# Reading a Nanobody Interface, One Mutation at a Time

How does a binder hold a surface that is neither plainly greasy nor plainly charged? This target site offers acidic side chains, an exposed leucine, several tyrosines and strand backbone, all close together. A binder has to match charge with charge, cover the greasy patches and satisfy the backbone.

The target is a bacterial DUF2442 domain-containing protein, and the binder is a nanobody, a single-domain antibody with three binding loops: CDR1, CDR2 and CDR3. Structures and outcomes alike are computed; no experiment has tested any of these effects.

Target sequence: MIPKVEQVYPCDDYKIYLYFNDGKVKLYDASHLIEKGVFQKLKDKDFYKERCTVLNNTLAWDLSGNYDPTDCLDLDPLELYKNSIEVADPLEKARLM

Starting nanobody sequence: DVQLVESGGGLVQAGGSLRLSCAASGFRFIIYYMYWGRQAPGKGREWVSGINPFGDDTAYASSVKGRFTISRDNAKNTLYLQMNNLKPEDTALYYCVKARPGQNLRGWPSGGFQYWGQGTQVTVSS

The predicted pose of the binder on its target:
């Protein structure tokens, strides 16, 4: 089964919370991507934060301006699932406060 | 089914205050950005305010900044808009919006609404 990302929450330090369809929350570190090819666009923090979304059932950044799933920077959801660290849901802490 | 039900509108004199509520159901409210929009008679839809899932980052249209406050209660799945110092130009149908994943707070949710409510009428008399 290929995992599907439901929600993404990018933080200022290039860490991104990923909410998967199996209910798990994982933390992905995207800081290594900013040195690599087309992902160098993520050095622009406005692009990194403002275009971050879910396209193709995975973490993506929109290039098109209208969230066209064929015109984005997206990541393999299976690699995200394997390479991200399972964490407690940060929104549970906010809810308890 | 996703449902967004607004309440709290009414008739108020200029300078007055109202507090709008939006009861949300049918989705995981706590993981989504939420927004308020409005539509005045004879005009298009206008973005008013947005709030992130934590409730700690907010944004406002310039026409309402300093007068309106967006908030959310994630335990009650409810979005709020406190409107102070109301003006006749604030007269509109106000509605809450659930947007697509990963939205930002710089205007309307990119790519449009995913869902929006029927709205609650606010009328500000002079």
């Amino acid at each position: 089964m290929i995992p599907k990302v439901e929600q993404v929450y990018p933080c200022d330090d290039y860490k991104i919370y990923l909410y998967f369809n199996d209910g798990k929350v994982k933390l992905y570190d995207a800081s290594h991507l900013i040195e690599k090819g087309v992902f160098q666009k993520l050095k622009d923090k406005d692009f990194y934060k403002e275009r971050c979304t879910v396209l193709n059932n995975t973490l993506a950044w929109d290039l098109s301006g209208n969230y066209d799933p064929t015109d984005c920077l997206d990541l393999d959801p299976l690699e995200l699932y394997k390479n991200s660290i399972e964490v407690a849901d940060p929104l549970e802490k906010a809810r308890l406060m | 089914d996703v449902q967004l039900v607004e309440s709290g509108g009414g008739l108020v004199q200029a300078g007055g205050s109202l507090r709008l509520s939006c009861a949300a159901s049918g989705f995981r409210f706590i993981i989504y950005y939420m927004y308020w929009g409005r539509q005045a008679p004879g005009k298009g839809r206008e973005w008013v305010s947005g709030i992130n899932p934590f409730g700690d980052d907010t944004a406002y249209a310039s026409s309402v900044k300093g007068r309106f406050t967006i908030s959310r209660d994630n335990a009650k799945n409810t979005l709020y808009l406190q409107m102070n110092n109301l003006k006749p130009e604030d007269t509109a149908l106000y509605y809450c919006v659930k947007a697509r994943p990963g939205q930002n707070l710089r205007g309307w949710p990119s790519g449009g609404f995913q869902y929006w409510g029927q709205g609650t009428q606010v009328t500000v008399s002079s």

Numbering simply runs along each chain, so it won't match standard antibody schemes. In the starting model, binder R28 forms a salt bridge with target E6, while binder I31 packs on E6, Q7, Y19 and L91. In CDR2, P53 and F54 cover target L91. In CDR3, R100 packs on target Y67, and the backbones of P101 and G102 hydrogen-bond to T53 and Q7.

Each mutant below is compared with the parent sequence, meaning the best design so far.

## 1. Y32F

Is the Y32F mutant worse at binding the target than the parent sequence?

Prediction: No, it is better, and it becomes the new parent sequence. Position 32 is in CDR1, where both the old tyrosine and the new phenylalanine only graze target E6 and Q7. The contacts therefore don't explain the gain. One possible reason is that phenylalanine keeps the aromatic ring but has no hydroxyl to strip of water.

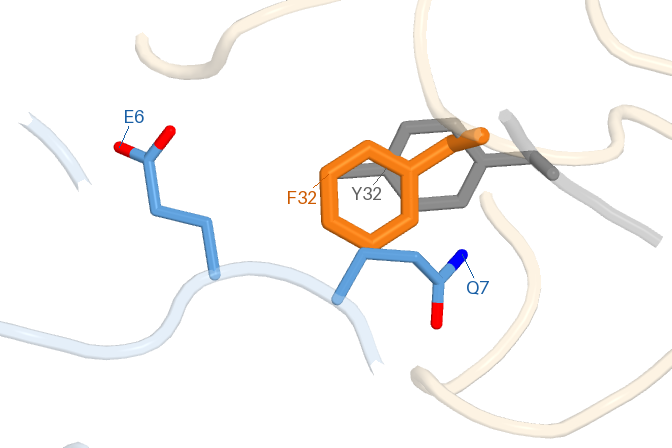
Close-up of Y32F beside target residues E6 and Q7, with the old side chain gray, the new one orange and the target's residues blue. Here and below, any dashes link polar atoms that lie close in one sampled model; some don't hold up in repeat predictions, and the text doesn't count them.

## 2. R28K, F54D and G102K

Do R28K, F54D and G102K together undermine what the parent sequence already does well against the target?

Prediction: Yes, they undermine it badly, and the parent sequence stays. Before the change, R28 pairs with target E6, F54 packs on L91, and the backbone of G102 hydrogen-bonds to Q7. With all three mutations, the model finds no reliable placement for the binder. An acid at 54 probably suits greasy L91 poorly, but the trial cannot say which mutation does the damage.

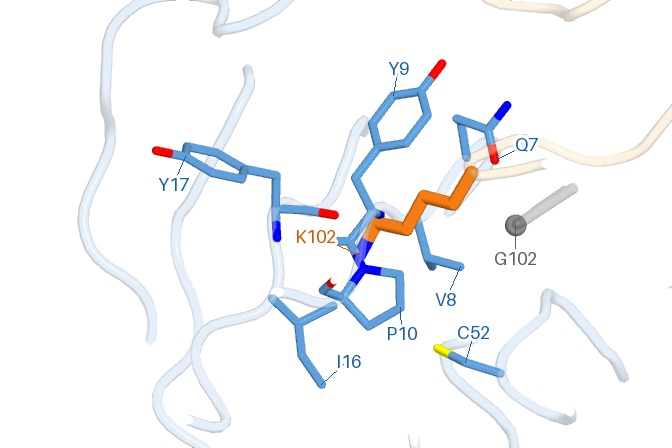
Close-up of G102K, with the mutant laid onto the earlier design's pose, near target residues Q7, Y9, P10 and C52.

## 3. N52P, P101G and G102P

How would N52P, P101G and G102P change the interaction with the target?

Prediction: They would weaken it greatly, so the parent sequence is kept. N52, in CDR2, has no steady target contact. The two CDR3 positions matter more in the parent model: P101 packs on target Q7 and V54, and the backbones of P101 and G102 bond to T53 and Q7. The mutant has no dependable pose. Proline is rigid and glycine flexible, so exchanging them may disturb the loop's shape, though N52P could also contribute.

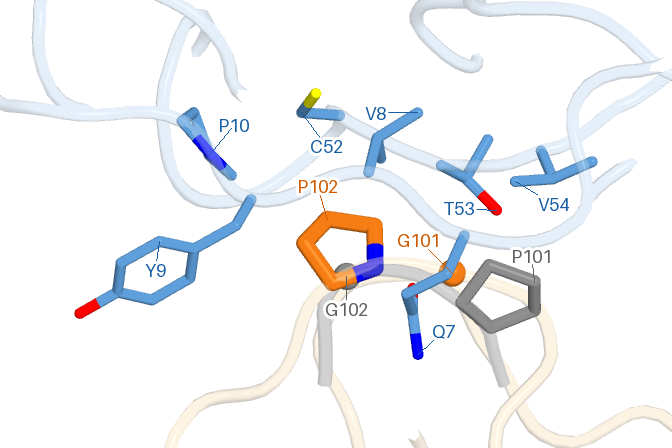
Close-up of P101G and G102P near target residues Q7, T53 and V54.

## 4. S110D

With respect to the target, does the S110D mutant bind more tightly than the parent sequence?

Prediction: Yes, it binds more tightly, and S110D is carried forward. Serine 110, in CDR3, makes only slight contact with target R51 and Y67. Aspartate packs on Y67 instead. The likely benefit is the larger side chain, which gives the tyrosine more to rest against.

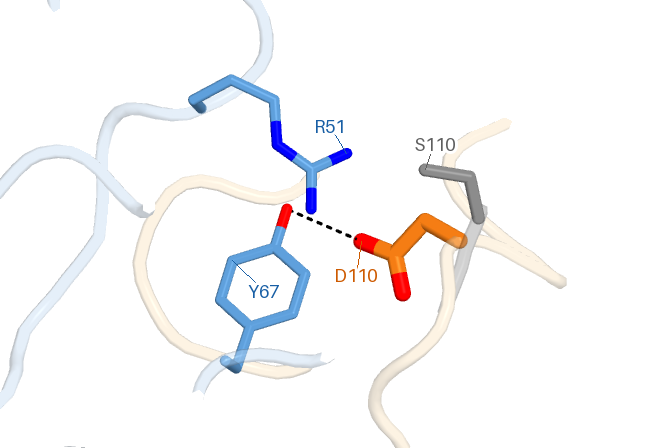
Close-up of S110D beside target residues R51 and Y67.

## 5. Y33D

What is the effect of Y33D on binding to the target?

Prediction: Negative. The mutation is dropped. Position 33 is in CDR1, near target Y9, and the contact is slight both before and after, so the contact list alone doesn't account for the loss. A plausible reason is that a small, charged aspartate is a poorer neighbor for an aromatic ring than tyrosine is.

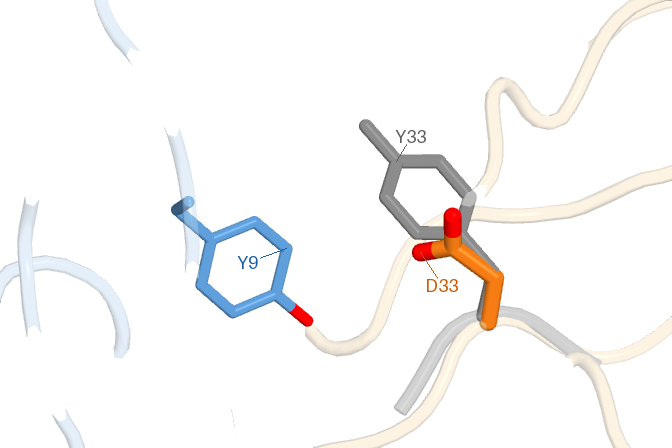
Close-up of Y33D beside target residue Y9.

## 6. F32M, F54W and D110E

Is the mutant carrying F32M, F54W and D110E worse at binding the target than the parent sequence?

Prediction: Yes, it is worse, and the parent sequence stands. F32 packs on target Q7, whereas M32 only skims E6 and Q7. W54 gains ground, reaching D89 and E92 as well as L91. E110, though it keeps the negative charge, loses the steady contact that D110 has with Y67. The wider reach at 54 evidently doesn't make up for the rest, but the three effects cannot be separated.

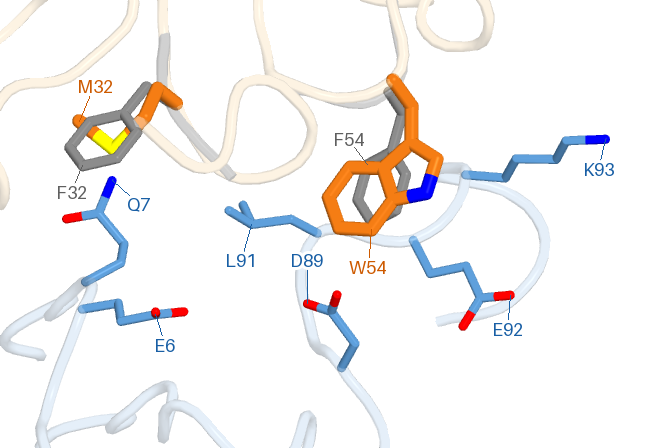
Close-up of F32M and F54W, with the old binder laid onto the new pose, near target residues E6, Q7, D89, L91 and E92.

## 7. R28Q

Does R28Q undermine what the parent sequence already does well against the target?

Prediction: Yes, it undermines it severely, and R28 is retained. This CDR1 arginine forms a salt bridge with target E6; glutamine merely brushes the same residue. Elsewhere, I31 gains packing on L91 and F54 on A94, while D110 loses its hold on Y67. Because this is a single mutation, the inference is fairly direct: glutamine is polar but uncharged, so it cannot replace the charge pairing.

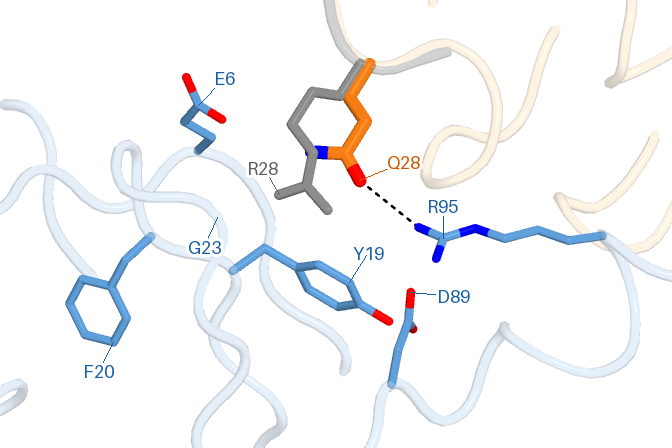
Close-up of R28Q near target residues E6, Y19 and F20.

## 8. F54L

How would F54L change the interaction with the target?

Prediction: It would strengthen it, and the mutant becomes the parent sequence. In CDR2, F54 packs on target L91, while L54 packs on L91, A94 and R95. Meanwhile I31 gains packing on L91, and the side chain of R28 gains a hydrogen bond to the backbone of F20. A compact, greasy leucine probably suits this largely aliphatic patch.

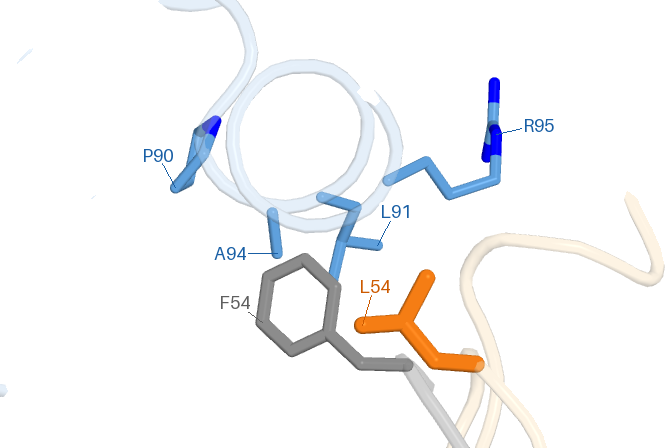
Close-up of F54L near target residues P90, L91, A94 and R95.

## 9. I30R, W108I and G111S

With respect to the target, does the mutant with I30R, W108I and G111S bind more tightly than the parent sequence?

Prediction: Yes, it binds more tightly, and all three mutations are carried forward. In CDR1, I30 hardly meets L91, but R30 forms a salt bridge with target D89 and E92. In CDR3, S111 packs on Y67, where G111 only grazed G65 and N66. Position 108 has no steady contact either way. Opposite charges meeting at position 30 offer a likely reason, though the gain belongs to the set.

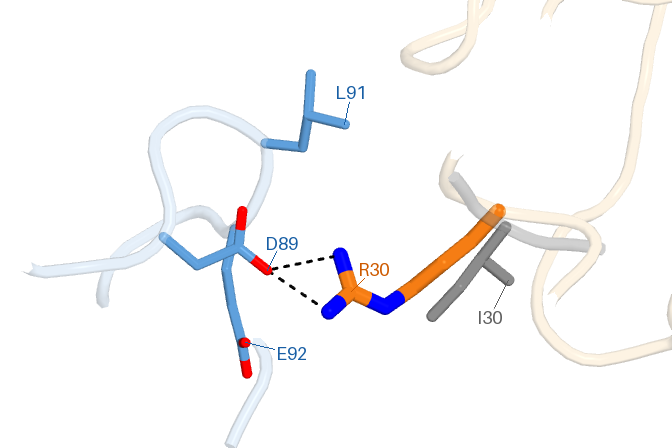
Close-up of I30R near target residues D89, L91 and E92.

## 10. N52R, R100A and P109V

What is the effect of N52R, R100A and P109V on binding to the target?

Prediction: Negative, and strongly so; the parent sequence is unchanged. R100 packs on target Y67, and A100 loses that steady contact. Positions 52 and 109 have none before or after. The whole binder also shifts on the target, so the loss can't be pinned on the shortened side chain at 100 or on any other single mutation.

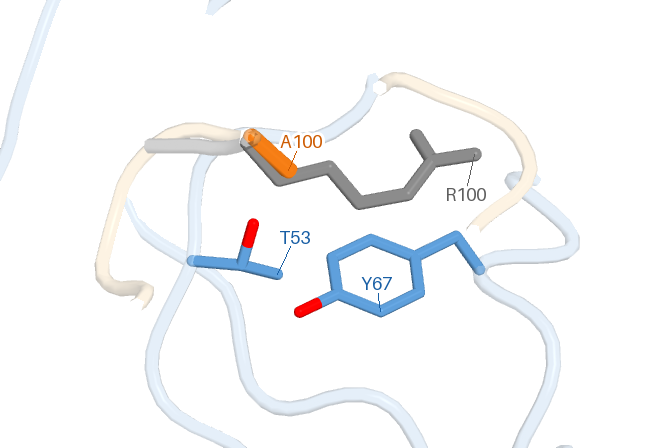
Close-up of R100A near target residues T53 and Y67.

## 11. R28A, L54W and R100M

Is the mutant with R28A, L54W and R100M worse at binding the target than the parent sequence?

Prediction: Yes, it is far worse, and none of the three is kept. R28 gives up its salt bridge with E6 and its bond to the F20 backbone; A28 just touches E6. W54 still packs on L91, adds R95, and hydrogen-bonds to the L91 backbone. M100 still packs on Y67. The lost charge at 28 is the likeliest cause, in line with R28Q, but the mutations arrive together.

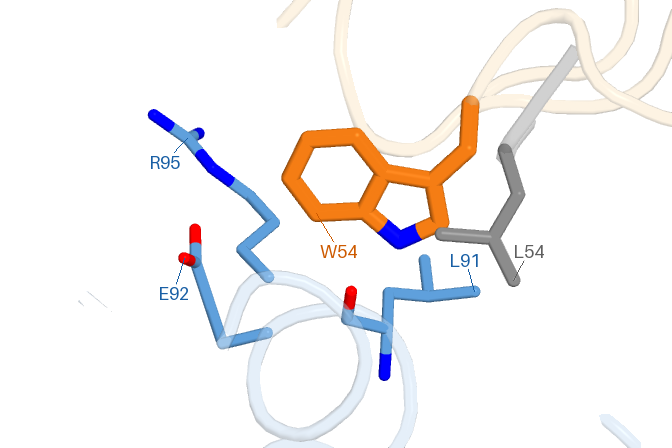
Close-up of L54W near target residues L91, E92 and R95.

## 12. F113E

Does F113E undermine what the parent sequence already does well against the target?

Prediction: No, it keeps pace, with binding about the same, so the parent sequence is left as it was. Position 113 is in CDR3, but neither phenylalanine nor glutamate has a steady target contact there. Even a switch from greasy to charged may matter little where the side chain isn't engaged.

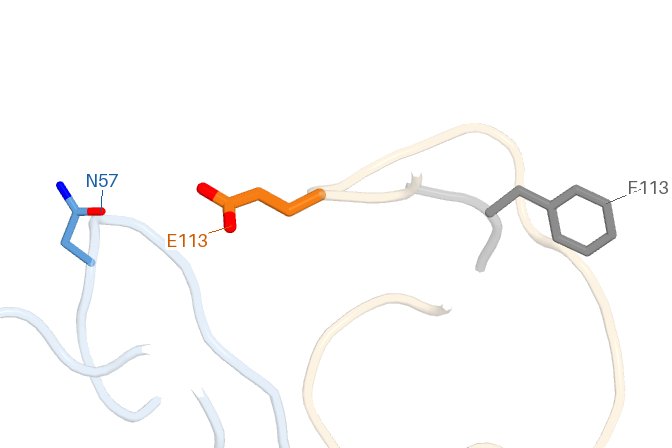
Close-up of F113E near target residue N57, with the old binder laid onto the new pose.

## 13. R30M, P101V and G102L

How would R30M, P101V and G102L change the interaction with the target?

Prediction: They would weaken it greatly, and the parent sequence remains. At stake are R30's salt bridge with D89 and E92, P101's packing on Q7 and V54, and the backbone bonds from 101 and 102 to T53 and Q7. The mutant has no trustworthy pose. Methionine cannot replace arginine's charge, but the CDR3 changes may be just as costly.

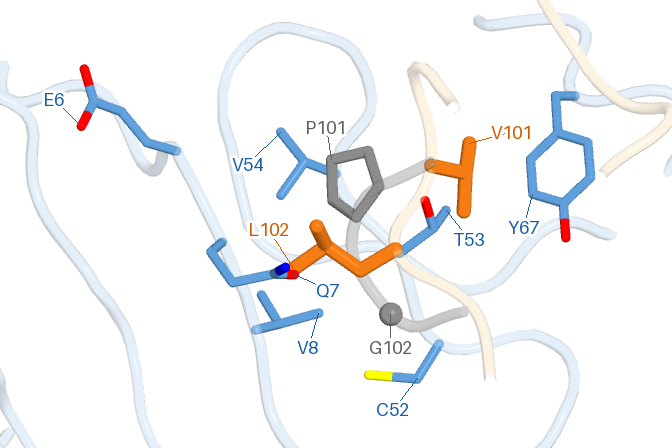
Close-up of P101V and G102L, with the mutant laid onto the earlier design's pose, near target residues Q7, T53 and V54.

## 14. F32V

With respect to the target, does the F32V mutant bind more tightly than the parent sequence?

Prediction: No; binding is weaker, and F32 stays. The phenylalanine packs on target Q7, while valine only lightly meets Q7 and Y9. Valine is greasy too, so the likely shortfall is size: it is smaller and has no aromatic ring.

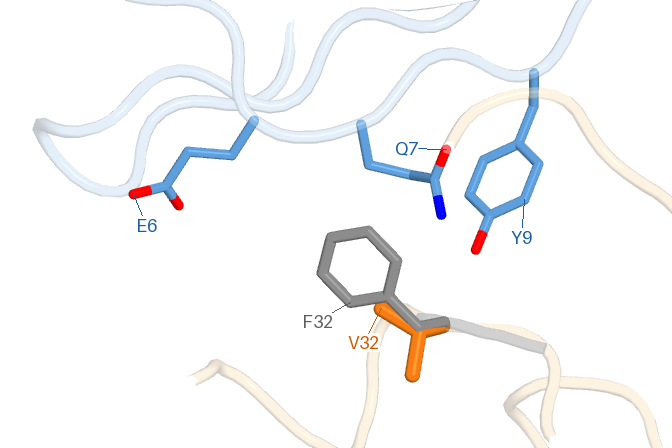
Close-up of F32V near target residues E6, Q7 and Y9.

## 15. F32Y, R100Q and P101R

What is the effect of F32Y, R100Q and P101R on binding to the target?

Prediction: Negative, by a wide margin, so the parent sequence holds. Y32 gains a hydrogen bond to target E6, and R101 bonds to and packs on Y67. Against that, Q100 leaves Y67, position 101 loses its contacts with Q7, V54 and T53, and G102 loses its backbone bond to Q7. The binder shifts as well. New polar contacts apparently don't repay the lost ones, though no single mutation can be blamed.

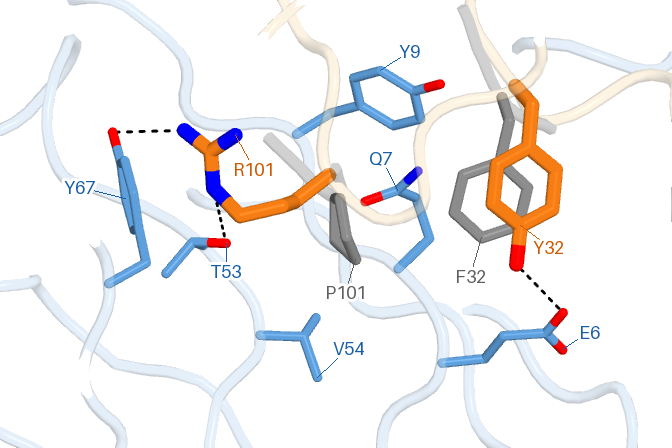
Close-up of F32Y and P101R near target residues E6, Q7, T53, V54 and Y67.

## 16. R100A, Q103I and N104R

Is the mutant with R100A, Q103I and N104R worse at binding the target than the parent sequence?

Prediction: No, it is better, and it replaces the parent sequence. A100 still packs on Y67 here. I103 trades a hydrogen bond to Y67 for packing on Y9, P10 and K49, and R104 packs on E50, although it also sits near like-charged R51. I31 loses a backbone bond to Y9, while S111 gains packing on N66. The added greasy contact at 103 may help, but the credit is shared.

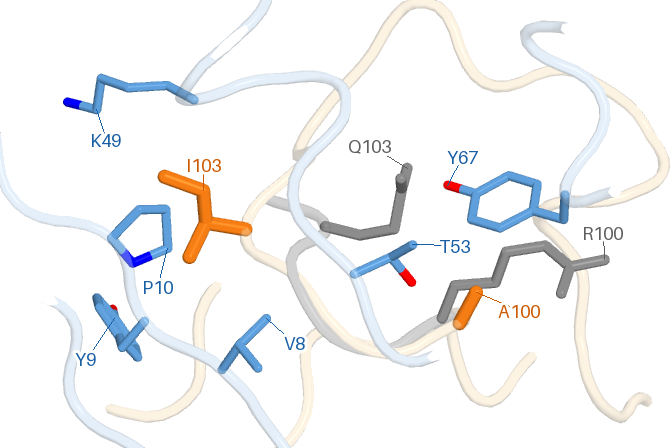
Close-up of R100A and Q103I near target residues Y9, P10, K49 and Y67.

## The final design

This last mutant is the overall best, predicted to bind far better than the starting nanobody. It carries Y32F, F54L, S110D, I30R, W108I, G111S, R100A, Q103I and N104R.

Final nanobody sequence: DVQLVESGGGLVQAGGSLRLSCAASGFRFRIFYMYWGRQAPGKGREWVSGINPLGDDTAYASSVKGRFTISRDNAKNTLYLQMNNLKPEDTALYYCVKAAPGIRLRGIPDSGFQYWGQGTQVTVSS

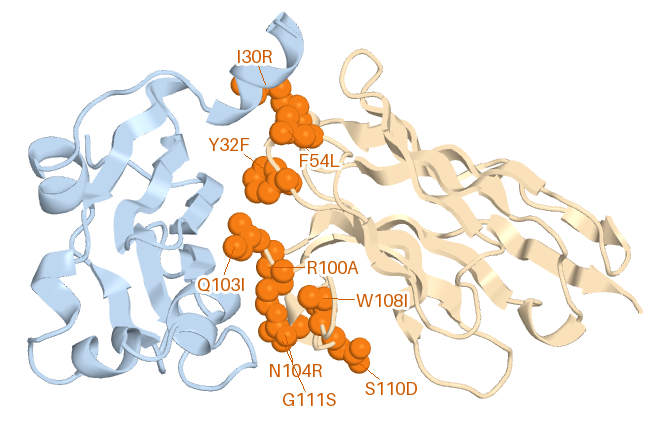
The whole final complex, with the target pale blue, the binder pale orange and the side chains that differ from the start shown as orange spheres.

## What this target wants from a binder

The predictions favor positive charge in CDR1. Arginine at 28 answers target E6, and its uncharged replacement fails even alone. Arginine at 30 answers D89 and E92, though it was only ever changed alongside other positions. At 32, phenylalanine does best: valine and the original tyrosine each rank lower in single swaps.

In CDR2, position 54 calls for a compact, greasy side chain against L91. Leucine beats phenylalanine directly; tryptophan and aspartate appear only in losing combinations.

In CDR3, P101 and G102 are best left alone. Every mutant that alters either is predicted to be far worse, always with other changes present. Aspartate at 110 helps when introduced, yet has no steady contact in the final model, so its lasting role is unclear. Isoleucine at 103 and arginine at 104 look promising as a pair. Alanine at 100 appears in both a losing and a winning set, so its value depends on its company or remains unsettled.

What should a designer avoid? The predictions warn against removing the charge at 28, putting an acid at 33, and counting new contacts without asking what was lost to gain them.